# Reading mutations in a minibinder against a GNAT acetyltransferase

The target is a bacterial N-acetyltransferase of the GNAT family, possibly one domain of a larger protein.

Target sequence: MSATDIRKIPAQETRGLRHAILRPNQPPEMAVYPGDDDADTLHLGVYTEGRLVGVASLYREPPPDALRATTAWRLRGMAVDATLRGHGHGAALLQACMEHAARQGGSQVWCNARMTASGFYRAQGFAQRGEPFDLPGIGPHHLMWRNLGTS

Starting binder, 65 residues: MSEFVKEFAERFKGEAFLEYILREALESYESGEPFIFGDIEFKIRTIKDLDKTLLKLEEMIRMQP

In silico complex, binder last:
Amino acid sequence: MSATDIRKIPAQETRGLRHAILRPNQPPEMAVYPGDDDADTLHLGVYTEGRLVGVASLYREPPPDALRATTAWRLRGMAVDATLRGHGHGAALLQACMEHAARQGGSQVWCNARMTASGFYRAQGFAQRGEPFDLPGIGPHHLMWRNLGTS
Amino acid sequence: MSEFVKEFAERFKGEAFLEYILREALESYESGEPFIFGDIEFKIRTIKDLDKTLLKLEEMIRMQP
């Protein structure tokens, strides 16, 4: 069984896991993100035994503190079934997103990471930038980023 | 309605989250009942309050993971 059965999926297939895992206390409409239907946007799903167990999305969007001329990509909606953590599904999704951004000429990937997830992103080579901040209803977060260099 | 509200609606036309947010904020403005989103209470008494509320909600939506 490969931990790497990753497929491009339509935006609407991300909504279940986004809602259940990331935003269970928000209306389902809030699992629809700006830019989900943009031509440059990528949605990925990871499957195990035919079941969708994780999703992530990648958007052509500069971080809030950068010049608009940057070739940055934003990761949003990273959600992996809690019972399958530690099996590499999140890392595989993130690596696939970073590879896509690099193929598109991107220089970095960034995200607003939940504080509880910052260890995962650090293990994948992301660094915190700026001060932590609180998001209403979903708690403390870090802006995290990583270069897409070949080294 | 204000120029900001028109611009907000046009920018996000056809988006389910826009329709939800705008509907709730307008309903709050018309009824006088506060609008609660996340753990923030918005009191929308004037047209300027409505503009500020929509701006803040857009910011929050952009910031979320």

The site combines hydrophobic target residues (Met30, Val32, Leu135, Ile138) with polar and basic ones (Arg23, Gln26, Arg74, Arg76, Arg114). All structures and outcomes here are computed, not measured. Each variant mutates the reference, meaning the best binder so far, and is compared with it.

## Met63→Tyr

Binder Met63 lies in helix 3. Its contacts are unknown because the starting design cannot be placed reliably on the target. What is the expected binding outcome of Met63→Tyr?

Prediction: Probably diminished binding. The variant has no reliable placement either, so contacts cannot explain why the aromatic ring fares worse.

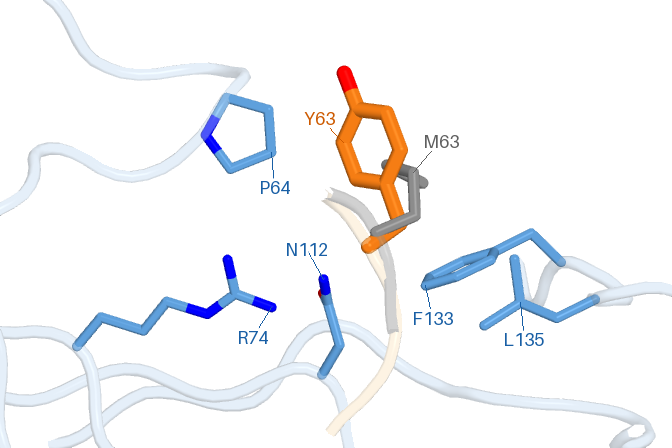
Met63→Tyr, with the old side chain gray, the new one orange, and target residues including Arg74, Phe133 and Leu135 blue. Dashes in these pictures mark polar contacts in a single prediction; the description keeps to bonds found in a majority of the models.

## Ala16→Glu

Binder Ala16, in helix 2, has no assignable partner. Is Ala16→Glu likely to harm binding?

Prediction: No, it is likely neutral. The added charge leaves the pose unresolved, and alanine stays.

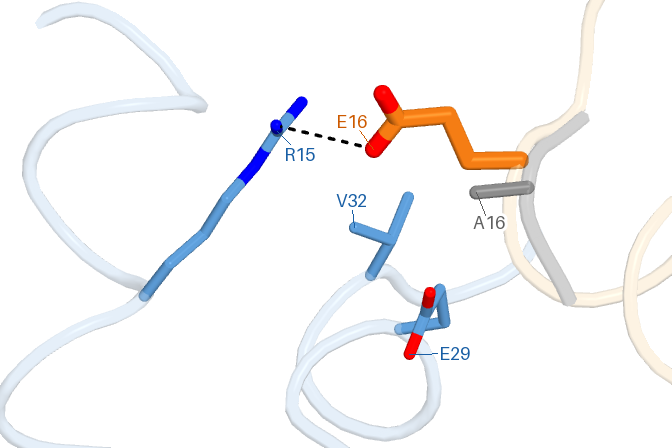
Ala16→Glu with target Arg15, Glu29 and Val32.

## Arg62→Ala

This mutation removes a long, basic side chain of uncertain contacts from binder helix 3. Is Arg62→Ala expected to reduce affinity?

Prediction: Yes, predicted affinity falls. With neither pose trustworthy, the cause remains open.

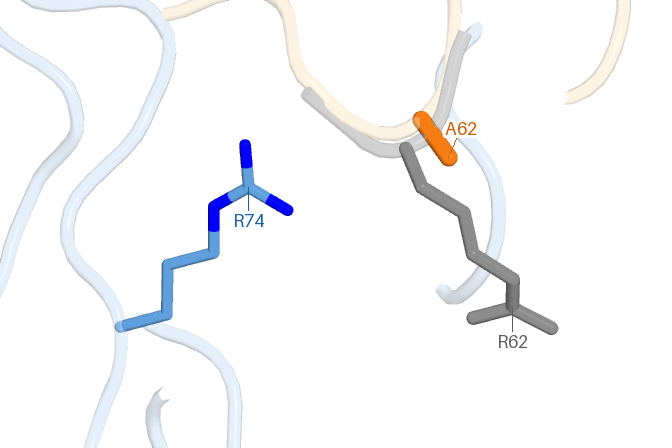
Arg62→Ala with target Arg74.

## Glu15→Ile and Arg62→Tyr

Binder Glu15, in a loop, and Arg62, in helix 3, both lose their charge. Neither has known partners. Does the pair weaken the modelled interaction?

Prediction: Yes, it weakens it. Placement is still uncertain. The result echoes the previous loss of Arg62, but either mutation could be responsible.

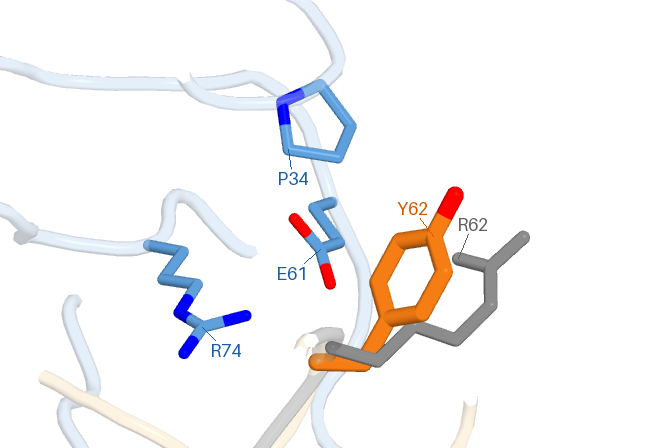
Arg62→Tyr with target Pro34, Glu61 and Arg74.

## Pro65→Asp

Pro65 ends the binder's C-terminal loop, and its contacts are undefined. How is binding expected to respond to Pro65→Asp?

Prediction: It is probably unchanged. Two uncertain poses reveal little about what this position prefers, and the starting design remains the reference.

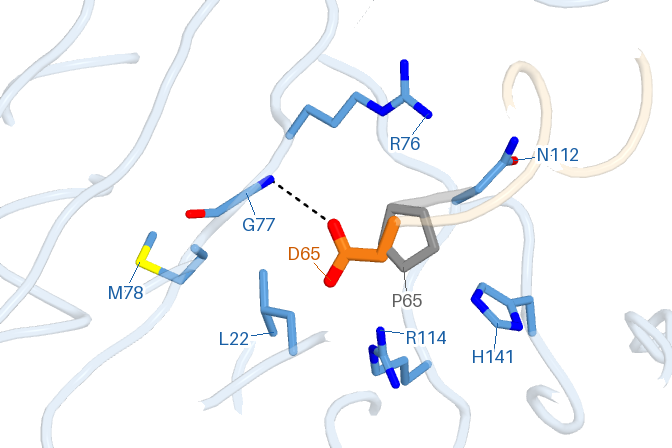
Pro65→Asp with target residues including Arg76, Arg114 and His141.

## Asp39→Asn and Met60→Leu

Binder loop residue Asp39 becomes a neutral amide, while Met60 in helix 3 takes a branched side chain. Neither has established contacts. Is the pair likely to be harmful to binding?

Prediction: No, it is likely beneficial. The binder now adopts a well-defined pose, with Leu60 against target Leu135 and Ile138, and Asn39 just grazing target Asn25 and Gly137. Leucine may fit that hydrophobic patch better, and an amide may be easier to desolvate than an acid, but the effects are not separated. Both mutations enter the reference.

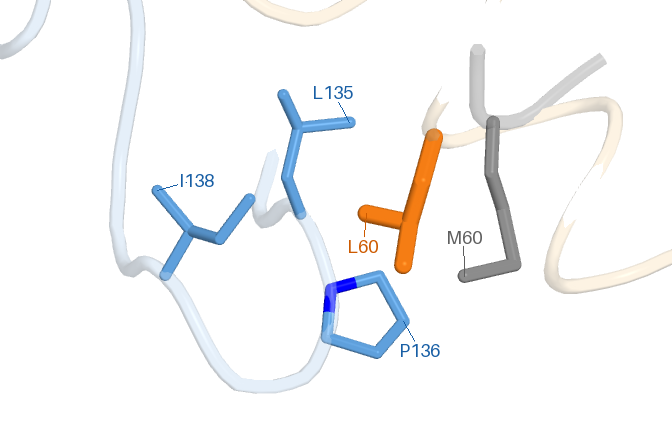
Met60→Leu with target Leu135, Pro136 and Ile138.

## Tyr20→Asn

Binder Tyr20, in helix 2, rests on target Pro27 and Glu29. Does Tyr20→Asn reduce predicted affinity?

Prediction: Yes, sharply. The binder loses its reliable placement. A short amide presumably cannot replace the broad surface that an aromatic ring offers a proline.

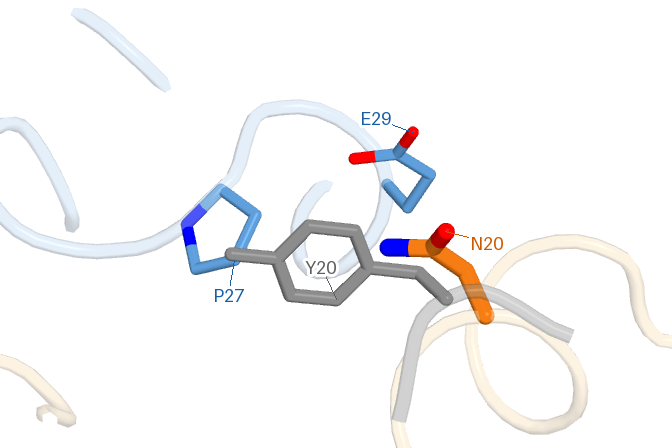
Tyr20→Asn laid onto the reference pose, with target Pro27 and Glu29.

## Glu15→Tyr and Ile61→Trp

Binder Glu15 only brushes target Val32 and Pro34. Ile61, in binder helix 3, sits against target Met30 and Pro34, and its backbone hydrogen-bonds to target Arg76. Are these two aromatic replacements expected to weaken the interaction?

Prediction: No, the modelled interaction is essentially unaffected. Tyr15 finds no lasting partner. Trp61 keeps the isoleucine's contacts and adds a hydrogen bond to the backbone of target Val32. Binder Lys56 and Leu60 reach target Pro136 and Met30 respectively, while binder Tyr20 leaves target Glu29. There seems to be room for a large ring, but the pair brings no net gain and is not kept.

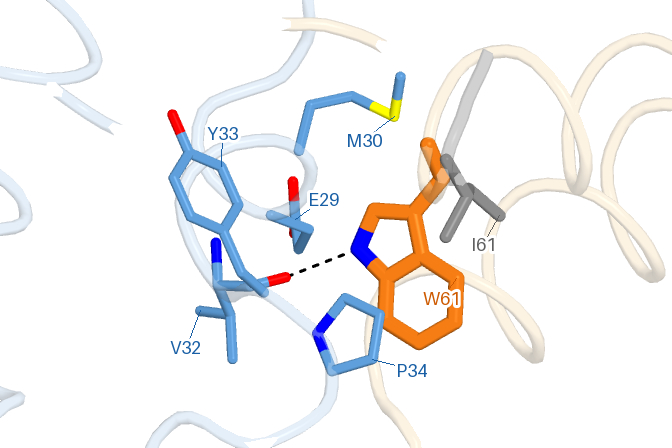
Ile61→Trp with target residues including Met30, Val32 and Pro34.

## Leu18→Phe

Binder Leu18, in helix 2, makes no consistent contact with the target. What binding outcome is expected from Leu18→Phe?

Prediction: Probably weaker binding. The pose becomes uncertain. Interface contacts do not explain this, although the larger ring might disturb the binder's own packing.

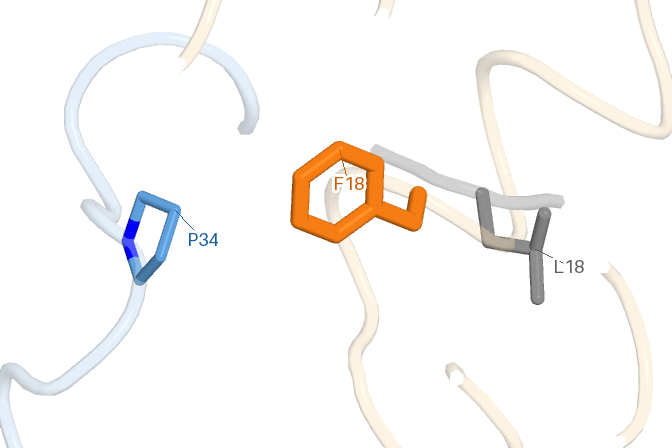
Leu18→Phe with target Pro34.

## Phe12→Tyr and Ile21→Val

Binder Phe12, in helix 1, skims target Pro34, and binder Ile21, in helix 2, lightly touches target Met30. Are these conservative mutations likely to hurt binding?

Prediction: No, they are likely neutral. Tyr12 has no persistent contact, Val21 settles against target Met30, and binder Leu60 loses target Ile138. The small shifts may cancel, and the reference stands.

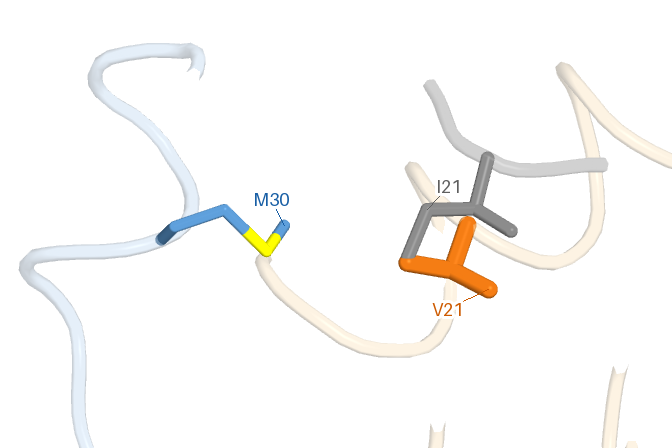
Ile21→Val with target Met30.

## Phe17→Pro and Leu60→Ile

Binder Phe17, near the start of helix 2, lies against target Glu29 and Met30. Binder Leu60 covers target Leu135 and Ile138. Does the pair lower computed affinity?

Prediction: No, computed affinity rises greatly. Pro17 meets target Met30 and Val32, Ile60 only grazes target Pro136 and Ile138, and binder Lys56 gains contact with target Pro136. Proline is often comfortable in a helix's first turn, and its compact ring plausibly suits these nonpolar partners, though this comparison alone cannot assign credit. The variant becomes the reference.

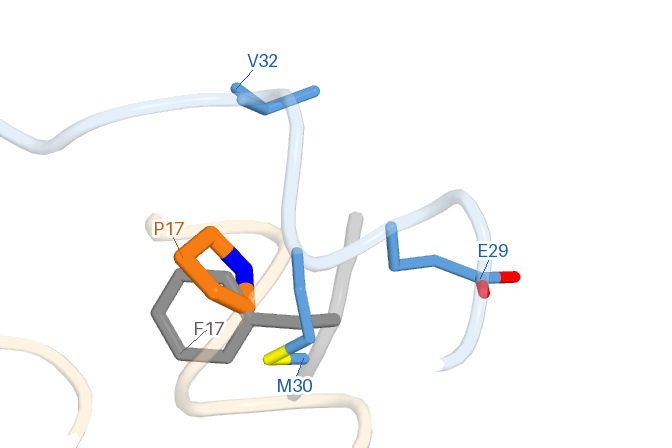
Phe17→Pro with target Glu29, Met30 and Val32.

## Arg62→Pro and Pro65→Tyr

The backbone of binder Arg62 hydrogen-bonds to target Arg74. Binder Pro65 leans on target His141 and bonds through its backbone to target Arg23 and Tyr33. Do these mutations weaken the predicted interaction?

Prediction: Yes, severely. No dependable pose remains. Proline lacks the amide hydrogen needed late in a helix, so it may distort the end of helix 3. The bulky terminal tyrosine could also contribute.

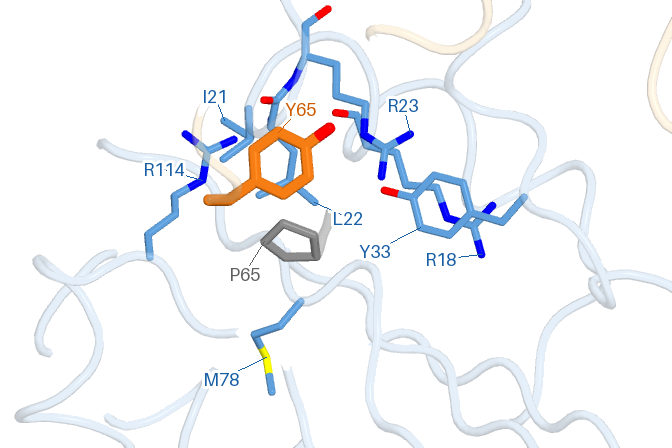
Pro65→Tyr laid onto the reference pose, with target residues including Leu22, Arg23 and Tyr33.

## Gln64→Glu and Pro65→Asp

Binder Gln64, in the terminal loop, contacts target Arg23 and Ile138, hydrogen-bonds to target Gln26, and offers its backbone to target Arg74 and Arg76. Its neighbor Pro65 meets target Arg23, Tyr33 and His141. What is the expected effect on binding of making both acidic?

Prediction: Binding probably declines. Glu64 retains the glutamine's contacts and adds salt bridges to target Arg23 and Arg114. Asp65 keeps the backbone bonds and exchanges target His141 for a hydrogen bond to the backbone of target Gly77. Binder Ile60 also settles onto target Pro136. Stripping water from two neighboring acids may cost more than these additions return.

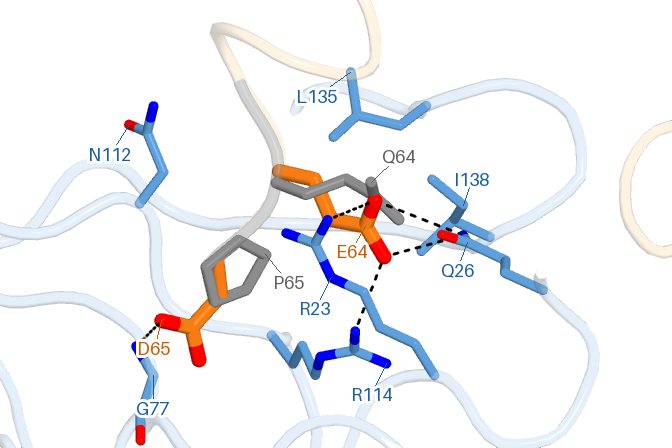
Gln64→Glu and Pro65→Asp with target residues including Arg23, Gln26, Gly77 and Arg114.

## Ile60→Leu

Binder Ile60 has only glancing contact with target Pro136 and Ile138. Is returning to leucine likely to harm binding?

Prediction: No, it likely helps. Leu60 again lies against target Leu135 and Ile138. Leucine branches farther from the backbone, which probably suits both this patch and the helix. This is the new reference. It differs from the Asp39→Asn, Met60→Leu variant only by Phe17→Pro, so the earlier large gain can now be credited to proline.

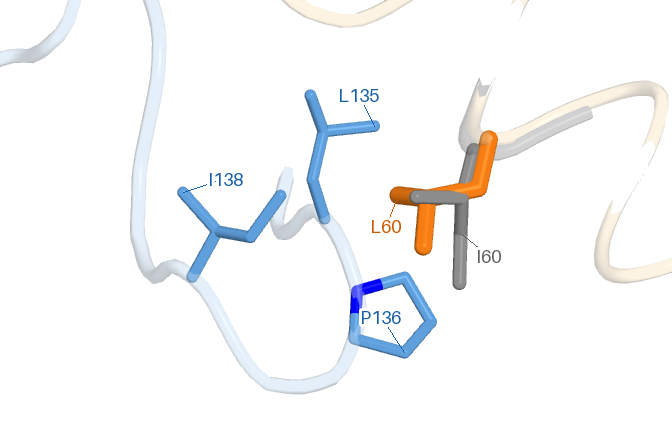
Ile60→Leu with target Leu135, Pro136 and Ile138.

## Asn39→Glu

Binder Asn39 just reaches target Gly137 from its loop. Is Asn39→Glu predicted to reduce affinity?

Prediction: Yes, expected affinity drops. Glu39 holds no stable target contact. The weaker starting design also has an acid here, which suggests that negative charge is unwelcome, though such slight contact explains little.

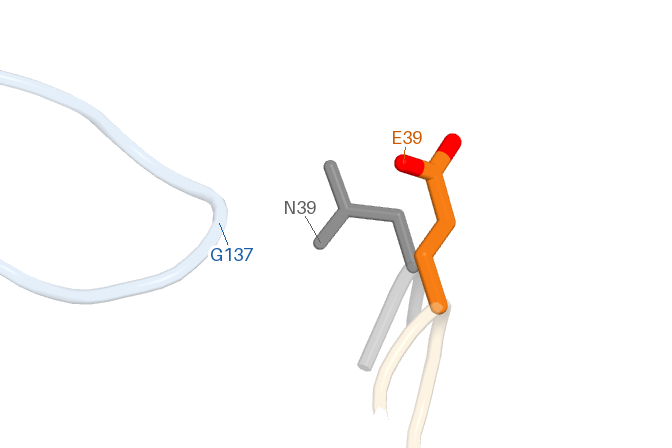
Asn39→Glu with target Gly137.

## Tyr20→His and Phe37→Ser

Binder Tyr20 now covers target Pro27, Glu29 and Met30. Binder Phe37, in strand 1, presses against target Gln26, Pro27 and Met30. Does the pair loosen the modelled interaction?

Prediction: Yes, by a wide margin. His20 keeps the tyrosine's partners, but Ser37 loses touch with the target. Binder Gln64 gives up its bond to target Gln26, while binder Asn39 gains one to the backbone of target Gly137. Losing the phenyl ring is a plausible cause, but histidine may share the blame.

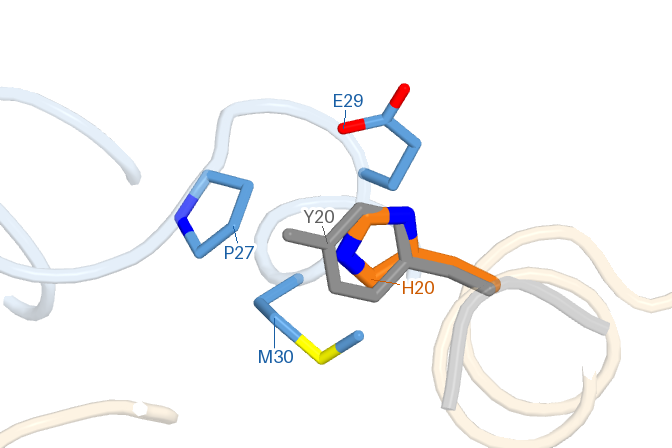
Tyr20→His with target Pro27, Glu29 and Met30.

## Pro17→Met and Pro65→Asp

Binder Pro17 sits on target Met30 and Val32, while binder Pro65 engages target Arg23, Tyr33 and His141. What is the expected binding outcome of replacing both prolines?

Prediction: Probably much weaker binding. Met17 additionally reaches target Tyr33 and Pro34, and Asp65 trades target His141 for a salt bridge with target Arg114. Binder Leu18 picks up target Pro34, and binder Asn39 and Leu60 pick up target Pro136. However, binder Tyr20 loses target Met30, and binder Phe37 loses target Gln26 and Pro27. The new contacts may come at the expense of more valuable aromatic packing.

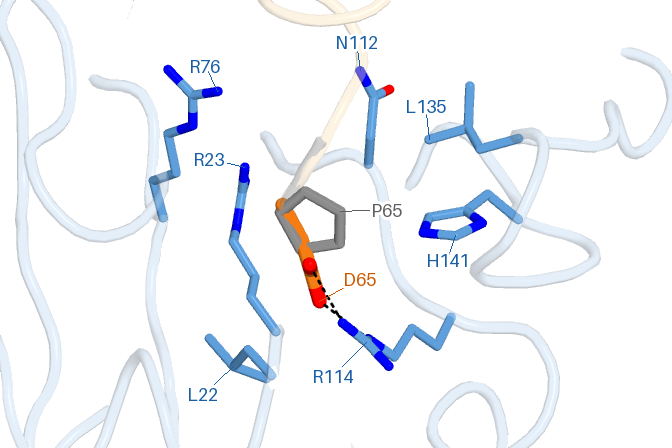
Pro65→Asp with target residues including Arg23, Arg114 and His141.

## Tyr20→His and Pro65→Glu

Binder Tyr20 spans target Pro27, Glu29 and Met30, and the ring of binder Pro65 touches target His141. Is this pair likely to impair binding?

Prediction: Yes, it is likely very harmful. His20 again retains the same partners. Glu65 keeps the backbone bonds, contacts target Leu22 and forms a salt bridge with target Arg114, but leaves target His141. Binder Met63 loses its backbone bond to target Arg74. A smaller, more polar ring, a displaced tail, or both could account for the decline.

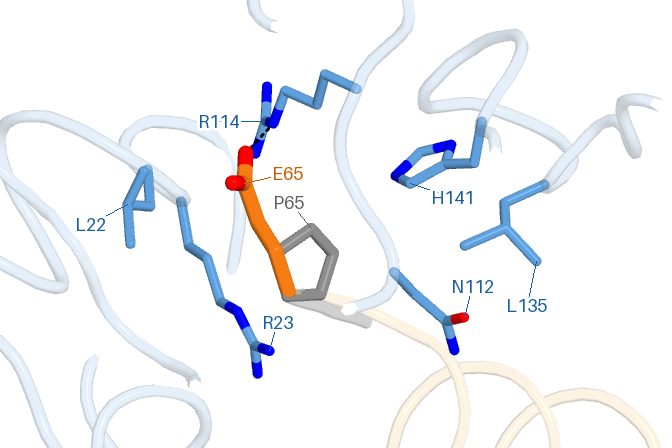
Pro65→Glu with target residues including Leu22, Arg114 and His141.

## Arg62→Glu and Gln64→Val

The backbones of binder Arg62 and Gln64 both bond to target Arg74, and the glutamine also engages target Arg23, Gln26, Arg76 and Ile138. Do these mutations reduce predicted affinity?

Prediction: Yes, substantially. The binder can no longer be placed with confidence. Valine cannot form glutamine's side-chain hydrogen bond, and the charge reversal may unsettle the helix end, but neither effect is isolated.

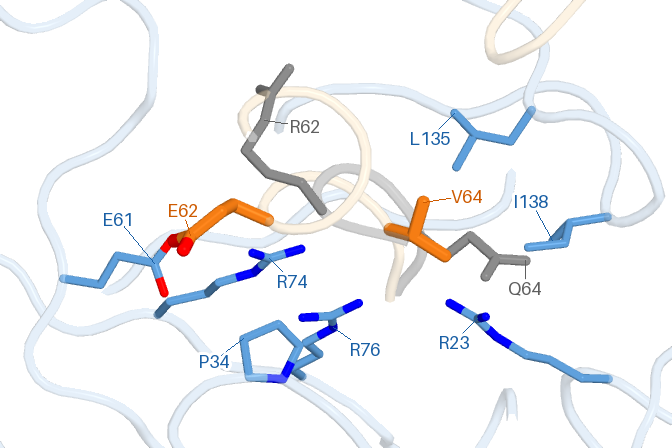
Arg62→Glu and Gln64→Val with target residues including Arg23, Arg74, Arg76 and Ile138.

## Phe17→Pro, Asp39→Asn and Met60→Leu together

The best design in the series carries these three mutations. It has a confidently modelled interface and is predicted to bind far better than the starting design.

Final sequence: MSEFVKEFAERFKGEAPLEYILREALESYESGEPFIFGNIEFKIRTIKDLDKTLLKLEELIRMQP

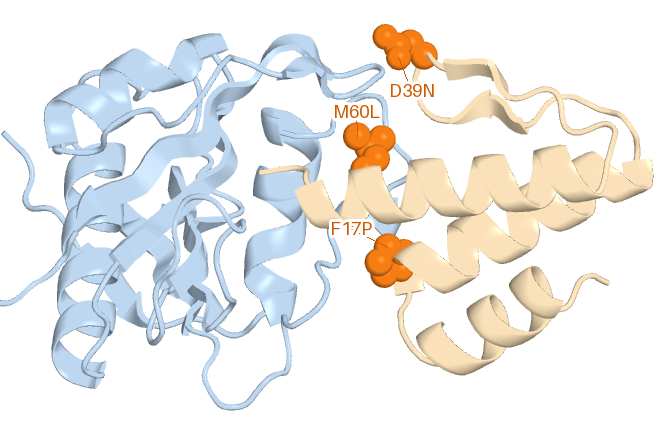
The final complex, with the target pale blue, the binder pale orange, and side chains that differ from the start as orange spheres.

## What this target wants from a binder

The predictions favor a hydrophobic cluster around target Pro27, Met30 and Val32. The binder supplies a compact proline at 17, large aromatic rings at 20 and 37, and nonpolar side chains at 21 and 61, where size appears more flexible. Against target Leu135 and Ile138, binder position 60 does better with leucine than isoleucine. At binder position 39, a neutral amide is favored over an acid.

They also favor preserving binder residues 61 to 65, whose backbone hydrogen-bonds to target Arg23, Tyr33, Arg74, Arg76 and Asn112. In the best design this stretch keeps Arg62, lays Met63 against target Phe133 and Leu135, bonds Gln64 to target Gln26, and rests Pro65 on target His141.

The predictions disfavor shrinking binder Tyr20, replacing Arg62, putting phenylalanine at 18, or putting tyrosine at 63. Despite the target's arginines, no variant with an acidic tail residue ranks higher, even when salt bridges form, although most also carry a second mutation. Close nonpolar fit and an undisturbed backbone appear to matter more here than added charge pairs.